# Mutating a minibinder against TrmB

The target was the transcriptional regulator TrmB from Actinomycetes, possibly a single domain of it.

Target sequence: MVIDVSGMIAKLRAAGGDTTDVEVKLAAGGLPVSLTATLSALANLPGGGTIILGLDERVGFRPVRIAEPQPLKQSLAAKARAFTPPVRLTIDDGIVDGEPVVVARVHECDRSAKPCRVTATGASYRRVVPARV

Starting binder: HMTPKEKANFLFDHDREEVEKVMDDAFANFGLSKEQKEEIEKRFKQLEELIKKHKKKVAETDSKAELQKLVDEVNQFATDIVDFIVIQMQLS

Computed backbone of the complex, before any changes:
Amino acid sequence: MVIDVSGMIAKLRAAGGDTTDVEVKLAAGGLPVSLTATLSALANLPGGGTIILGLDERVGFRPVRIAEPQPLKQSLAAKARAFTPPVRLTIDDGIVDGEPVVVARVHECDRSAKPCRVTATGASYRRVVPARV
Amino acid sequence: HMTPKEKANFLFDHDREEVEKVMDDAFANFGLSKEQKEEIEKRFKQLEELIKKHKKKVAETDSKAELQKLVDEVNQFATDIVDFIVIQMQLS
């Protein structure tokens, strides 16, 4: 299913930057390096948040091409499983200005289980989508 | 539009910038010990050295497969640093 997030993007463009609960990542070269930090922040945030992969914040949140969206989604899901308890994600295809993006809704970690922590042994999920050059 | 070599160099710099942002946030907003900060800074310096080495290799290769390997190596190293930083933030 393809989700149109144009309304959310319009709000981000009007605000001139990311909001507390929406993180935008370039991801043109593969899985964002900051992903673990982003997952940690959003999963422990009341209400969770949304990650949008494939936008360039520096040029008005314009889409960049994601070369391999399915492996990118698999790597994202694998990173979420490296937490204790695992970070719960809803990962969808999205569209911005007619171009594909990946949209991940990060569900708030259960209050009784907070904080969601990176599992030291789970760090082995480092096989990410190769950047296409 | 970037050539493959230009894209590789761009991706190295982007990865460095992402690690630096996480490191700066951790140092500003978490109670990290001196030893934790020193270890993070050491790893960040190692990333900068790796990028310098790989930029030289990029200039010397026309192989897209080799460029891909170089990009993947920097990306994995940078990712490991972010993972390490987040673990330190959890221990602070």

All structures and binding outcomes here were predicted by computation, and none was measured.

## 1. Glu17 to Thr

In the starting binder, which was the first template, Glu17 on helix 1 lightly touched target Arg58. With Thr there, predicted affinity fell steeply, and the mutation was dropped. The binder could not be placed reliably, but a negative charge near Arg58 may have mattered.

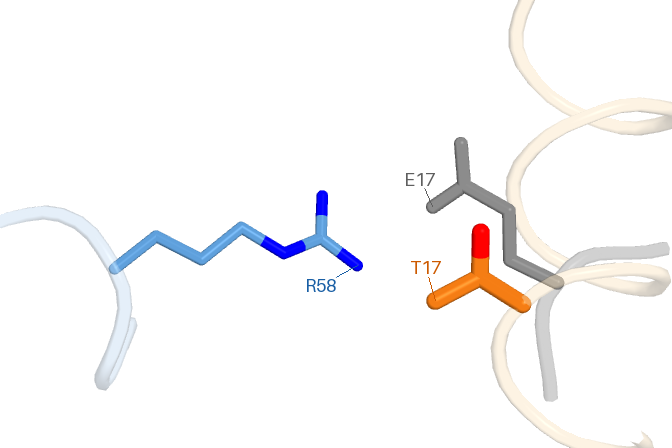
Glu17 to Thr, with the old side chain in gray, the new one in orange and target Arg58 in blue. The close-ups each come from a single predicted structure, whose polar contacts are dashed; the text counts only contacts that most of the models share.

## 2. Asn75 to Ser

Binder Asn75, on helix 3, grazed target Leu31 and Val33. The Ser design ranked about level with the template, which stayed. Ser75 brushed target Val33 and Arg127, suggesting that neither small polar side chain contributed much.

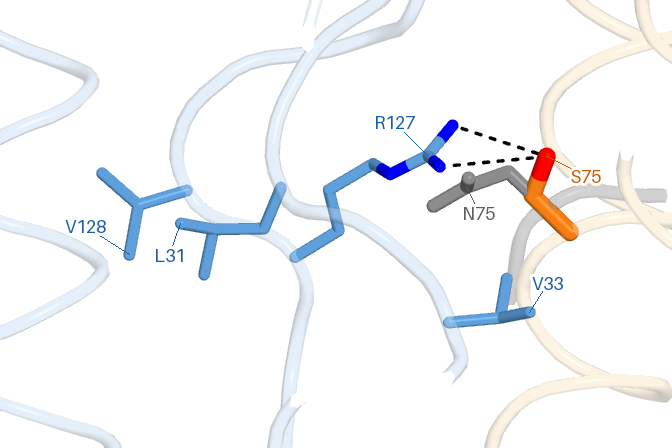
Asn75 to Ser, with target Leu31, Val33 and Arg127.

## 3. Asn75 to Met

The same Asn75, beside target Leu31 and Val33, became Met. Predicted affinity rose sharply, and this design became the template. Met75 made only slight contact with target Val33 and Ala131. A more hydrophobic side chain may have suited these nonpolar neighbours, though the contacts did not explain so large a gain.

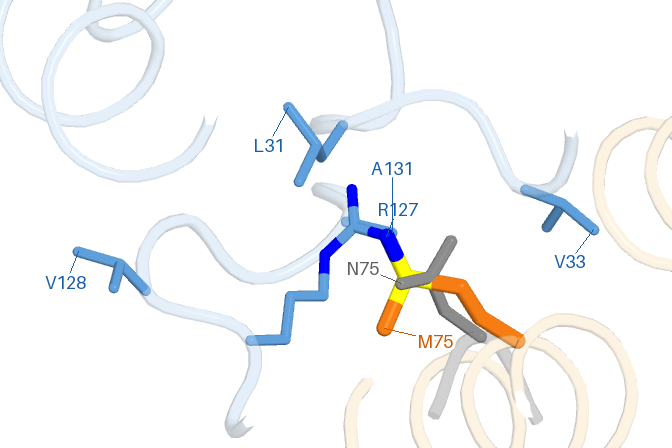
Asn75 to Met, with target Leu31, Val33 and Ala131.

## 4. Gln90 to Ile

Near the end of helix 3, binder Gln90 lay against target Arg117 and Val118, hydrogen bonding to the Val118 backbone and, through its own backbone, to Arg117. The Ile design was a poorer predicted binder and was set aside. Only the packing against Arg117 survived, so the lost hydrogen bonds were a plausible cause.

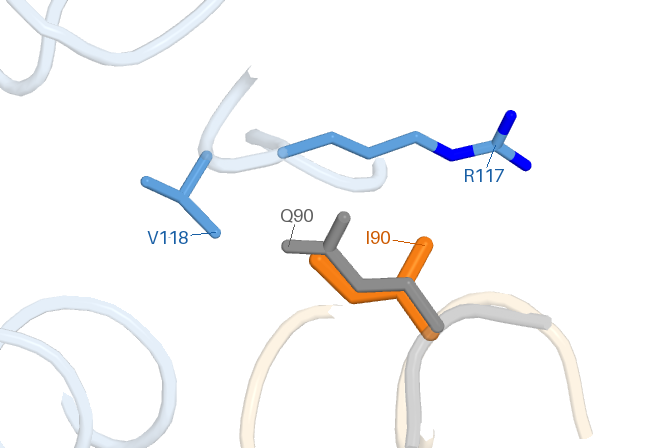
Gln90 to Ile, with target Arg117 and Val118.

## 5. Lys64 to Leu, Met75 to His and Gln90 to Asn

On helix 3, binder Lys64 touched target Val133 and hydrogen bonded to its backbone, Met75 grazed target Val33 and Ala131, and Gln90 bonded to target Arg117 and Val118. Predicted affinity was essentially unchanged, and the template stayed.

Leu64 and Asn90 still touched target Val133 and Arg117, respectively, but made no hydrogen bonds to the target. His75 rested on target Val33 and bonded to the backbone of target Leu31. Gains and losses may have cancelled.

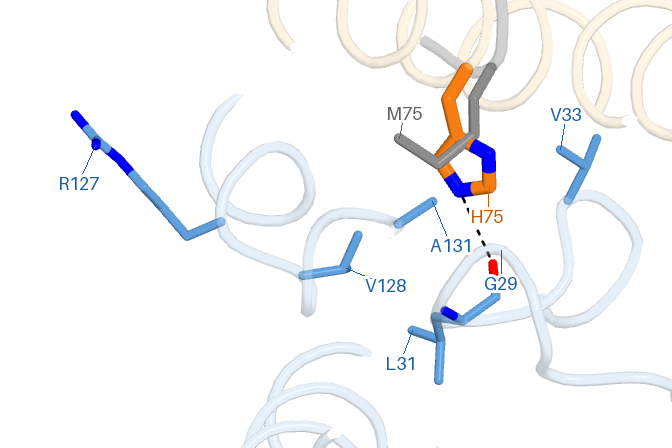
Met75 to His, with target Leu31, Val33 and Ala131.

## 6. Lys7 to Tyr

Binder Lys7, on helix 1, lay against target Arg132 and hydrogen bonded to its backbone. The Tyr design ranked far lower and was discarded. The binder shifted, leaving Tyr7 just within reach of target Ala28 and Gly29. A rigid, neutral ring was perhaps a poor substitute for a flexible, charged chain.

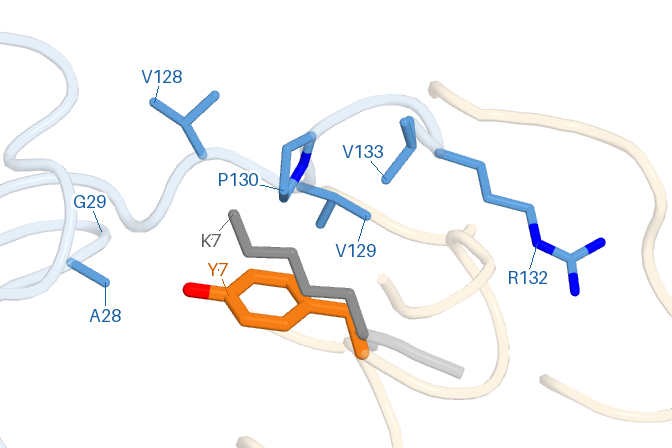
Lys7 to Tyr, with target Ala28, Gly29 and Arg132.

## 7. Val71 to Leu

Binder Val71, on helix 3, contacted target Val133. Leu left predicted affinity about where it was and was not adopted. The binder moved, Leu71 found no stable partner, and binder Lys7 and Gln68 lost their hydrogen bonds to the backbones of target Arg132 and Ala131. These links to the target's C-terminus therefore seemed dispensable.

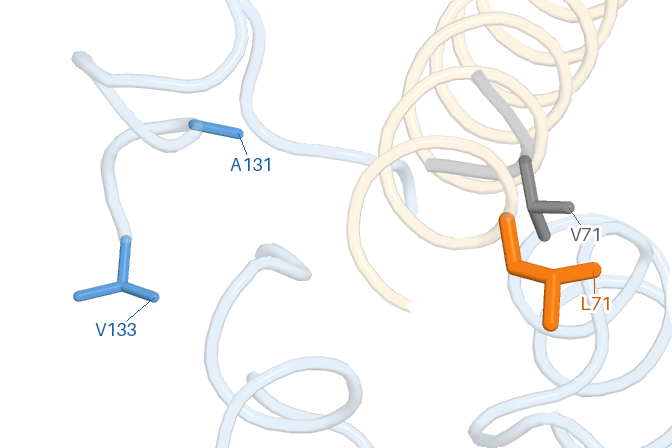
Val71 to Leu, with target Ala131 and Val133.

## 8. Lys7 to Ile

Binder Lys7, still bonded to target Arg132 in the template, became Ile. This design was expected to be a much weaker binder, so Lys remained. No dependable binding geometry emerged. Both Tyr and Ile removed a positive charge, which may have mattered more than the hydrogen bond that design 7 lost without penalty.

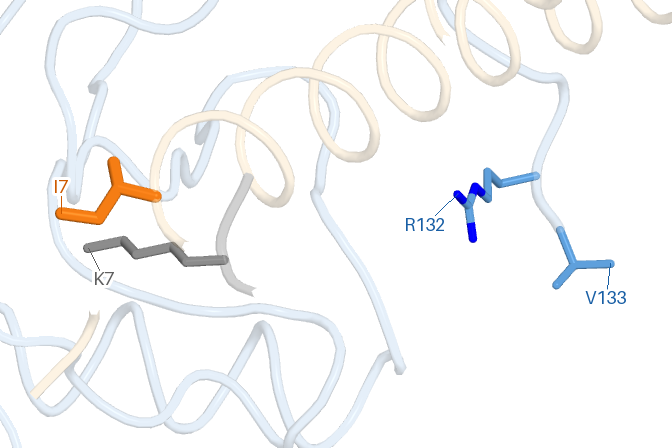
Lys7 to Ile, with target Arg132 and Val133.

## 9. His14 to Phe, Val82 to Arg and Asp83 to Glu

Binder His14, on helix 1, touched target Leu26. On helix 3, Val82 sat against target Val33 and Ser34, while Asp83 hydrogen bonded to target Thr36 and formed a salt bridge with target Lys79. Predicted affinity decreased greatly, and the template was retained. The complex was too uncertain to interpret. Burying a long, charged Arg in place of Val was a possible cause, but no mutation was tested alone.

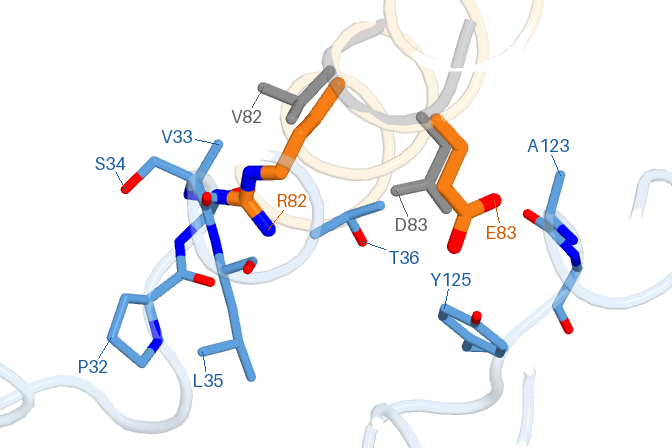
Val82 to Arg and Asp83 to Glu, laid onto the template's pose, with target Val33, Ser34 and Thr36.

## 10. Leu67 to Phe, Val82 to Leu and Val86 to Gln

Along helix 3, binder Leu67 brushed target Val133, Val82 met target Val33 and Ser34, and Val86 nestled among target Thr36, Ala37 and Val118. The result was a far poorer predicted binder and was not kept. Its position on the target was unresolved. All three side chains grew, so crowding may have contributed, as may the polarity of Gln86.

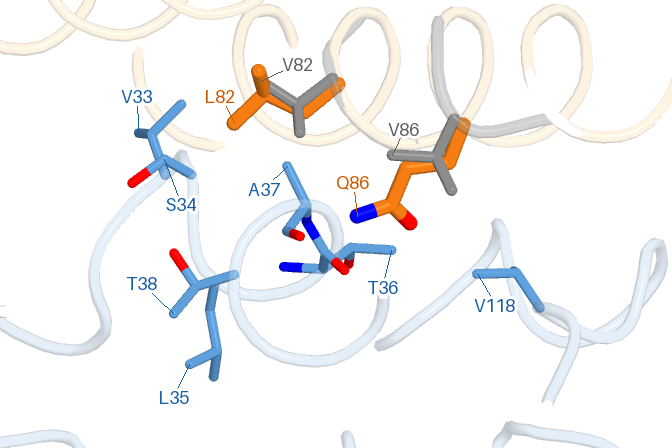
Val86 to Gln and Val82 to Leu, laid onto the template's pose, with target Val33, Ala37 and Val118.

## 11. Val22 to Leu, Ala78 to Met and Asp83 to Glu

Binder Val22, on helix 1, touched target Ser34 and Ala37. On helix 3, Ala78 faced target Val33, and Asp83 engaged target Thr36 and Lys79. The design ranked much lower, leaving the template in place.

Leu22 kept only target Ala37, Met78 still met target Val33, and Glu83 preserved the salt bridge but lacked the hydrogen bond to target Thr36. Binder Glu18 also came away from target Val33. Together, the larger side chains probably disturbed a close fit.

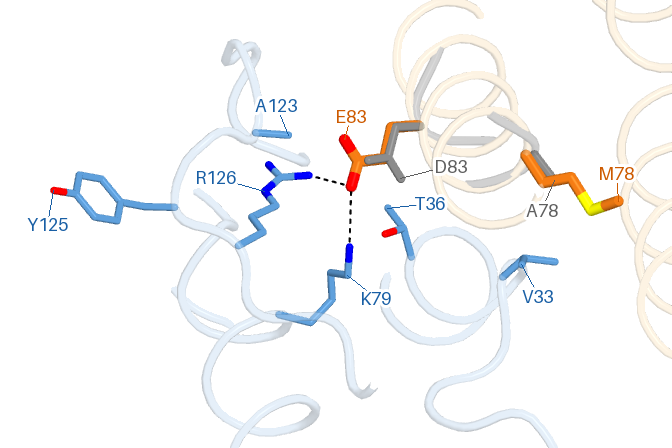
Asp83 to Glu and Ala78 to Met, with target Val33, Thr36 and Lys79.

## 12. Ala65 to Asp, Asp72 to Asn and Met75 to His

On helix 3, binder Ala65 had no consistent target contact, Asp72 skimmed target Pro130 and Ala131, and Met75 grazed target Val33 and Ala131. Predicted affinity increased, and all three mutations entered the template.

Asp65 remained without a partner, while Asn72 settled against target Pro130. His75 again touched target Val33 and hydrogen bonded to the Leu31 backbone. A ring able both to pack and to hydrogen bond plausibly suited this site, although its effect was not isolated.

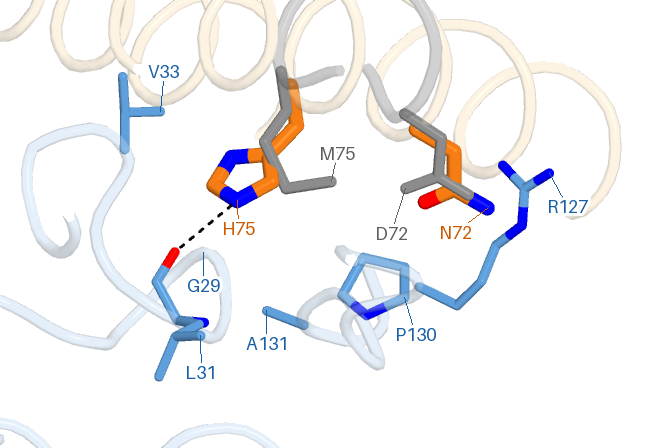
Met75 to His and Asp72 to Asn, with target Leu31, Val33 and Pro130.

## 13. Gln76 to Trp

Binder Gln76, on helix 3, made glancing contact with target Arg126 and Arg127. With Trp, predicted affinity fell a long way, so Gln stayed. Trp76 leaned on target Pro130, and binder Glu17 gained a salt bridge to target Arg58, but binder Asp83 lost its packing against target Thr36. The bulky ring may have changed how helix 3 sat.

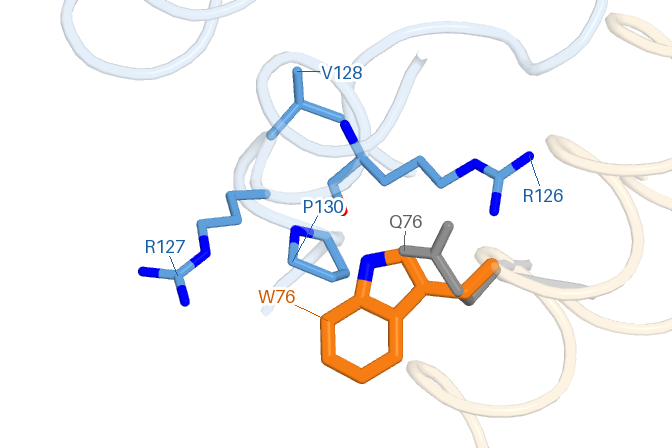
Gln76 to Trp, with target Arg126, Arg127 and Pro130.

## 14. Thr79 to Trp

Binder Thr79, on helix 3, only just reached target Val33 and Lys79. The Trp design was expected to bind far more weakly and was dropped. It had no trustworthy placement, perhaps because the indole ring lacked room.

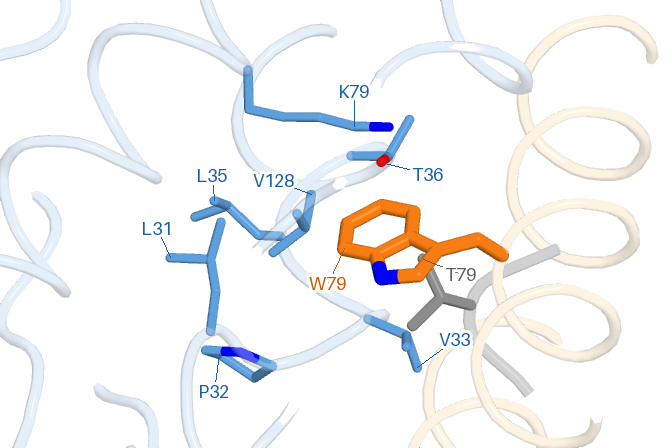
Binder Thr79 to Trp, with target Val33, Thr36 and Lys79.

## 15. Asp15 to Glu, Asn72 to Met and Val86 to Leu

Binder Asp15, on helix 1, touched target Val33. On helix 3, Asn72 met target Pro130, and Val86 met target Thr36, Ala37 and Val118. This combination ranked far below the template and was discarded. Its contacts could not be assigned. As in design 10, enlarging Val86 was a suspect, but the other mutations could not be excluded.

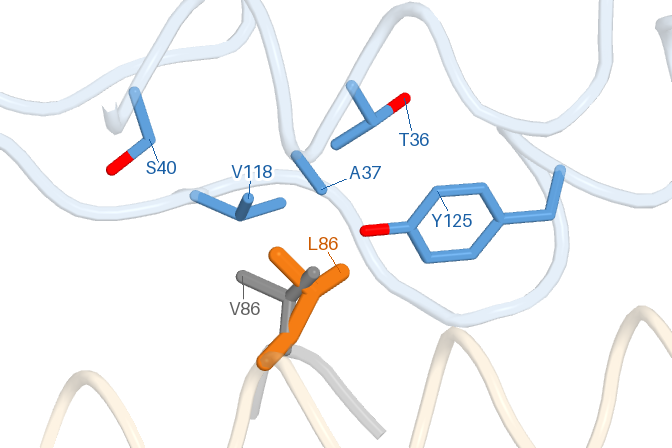
Val86 to Leu, with target Thr36, Ala37 and Val118.

## 16. Asp15 to Trp

Binder Asp15, resting against target Val33, became Trp. This gave a better predicted binder, which became the template. Trp15 covered target Gly29 as well as Val33, and binder Glu18 gained packing against target Ser34. Binder Gln68 and Asn72 lost theirs against target Val133 and Pro130. A broad aromatic face probably matched this nonpolar loop surface better than a carboxylate had.

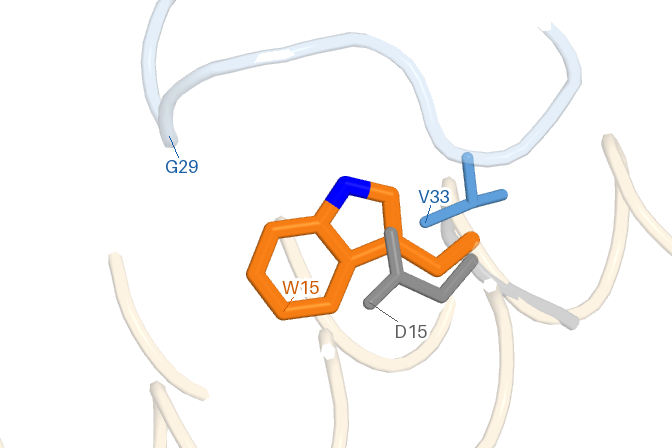
Asp15 to Trp, with target Gly29 and Val33.

## What this target wants from a binder

Design 16 was the best overall and ranked far higher than the start. It carried Asp15 to Trp, Ala65 to Asp, Asp72 to Asn and Asn75 to His.

Final binder: HMTPKEKANFLFDHWREEVEKVMDDAFANFGLSKEQKEEIEKRFKQLEELIKKHKKKVAETDSKDELQKLVNEVHQFATDIVDFIVIQMQLS

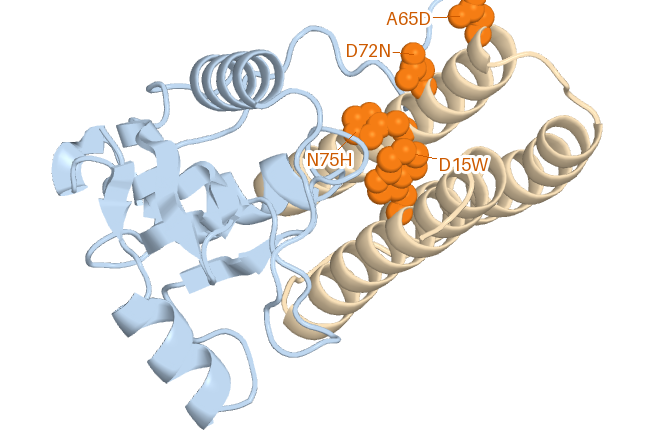
The final complex, with the target in pale blue, the binder in pale orange and side chains that differ from the start as orange spheres.

The predictions favored hydrophobic and aromatic cover for the target loop from Leu26 to Val33, supplied by binder Phe10, Leu11, His14 and Trp15. At binder position 75, Met outranked Asn, and the final His combined packing with a hydrogen bond to the target backbone. Compact side chains at binder Val22, Ala78, Val82 and Val86 appeared to suit the target surface from Val33 to Ala37, although larger ones were tried only in combinations.

Polar partners completed the modelled interface: binder Glu17 with target Arg58, Glu18 with target Ser34, Asp83 with target Thr36 and Lys79, and Gln90 with target Arg117 and Val118. Contacts with the target's C-terminus seemed less important. The predictions nevertheless favored keeping binder Lys7, for reasons the final contacts left unexplained, and avoiding Thr at binder position 17, Ile at 90 and Trp at 76 or 79.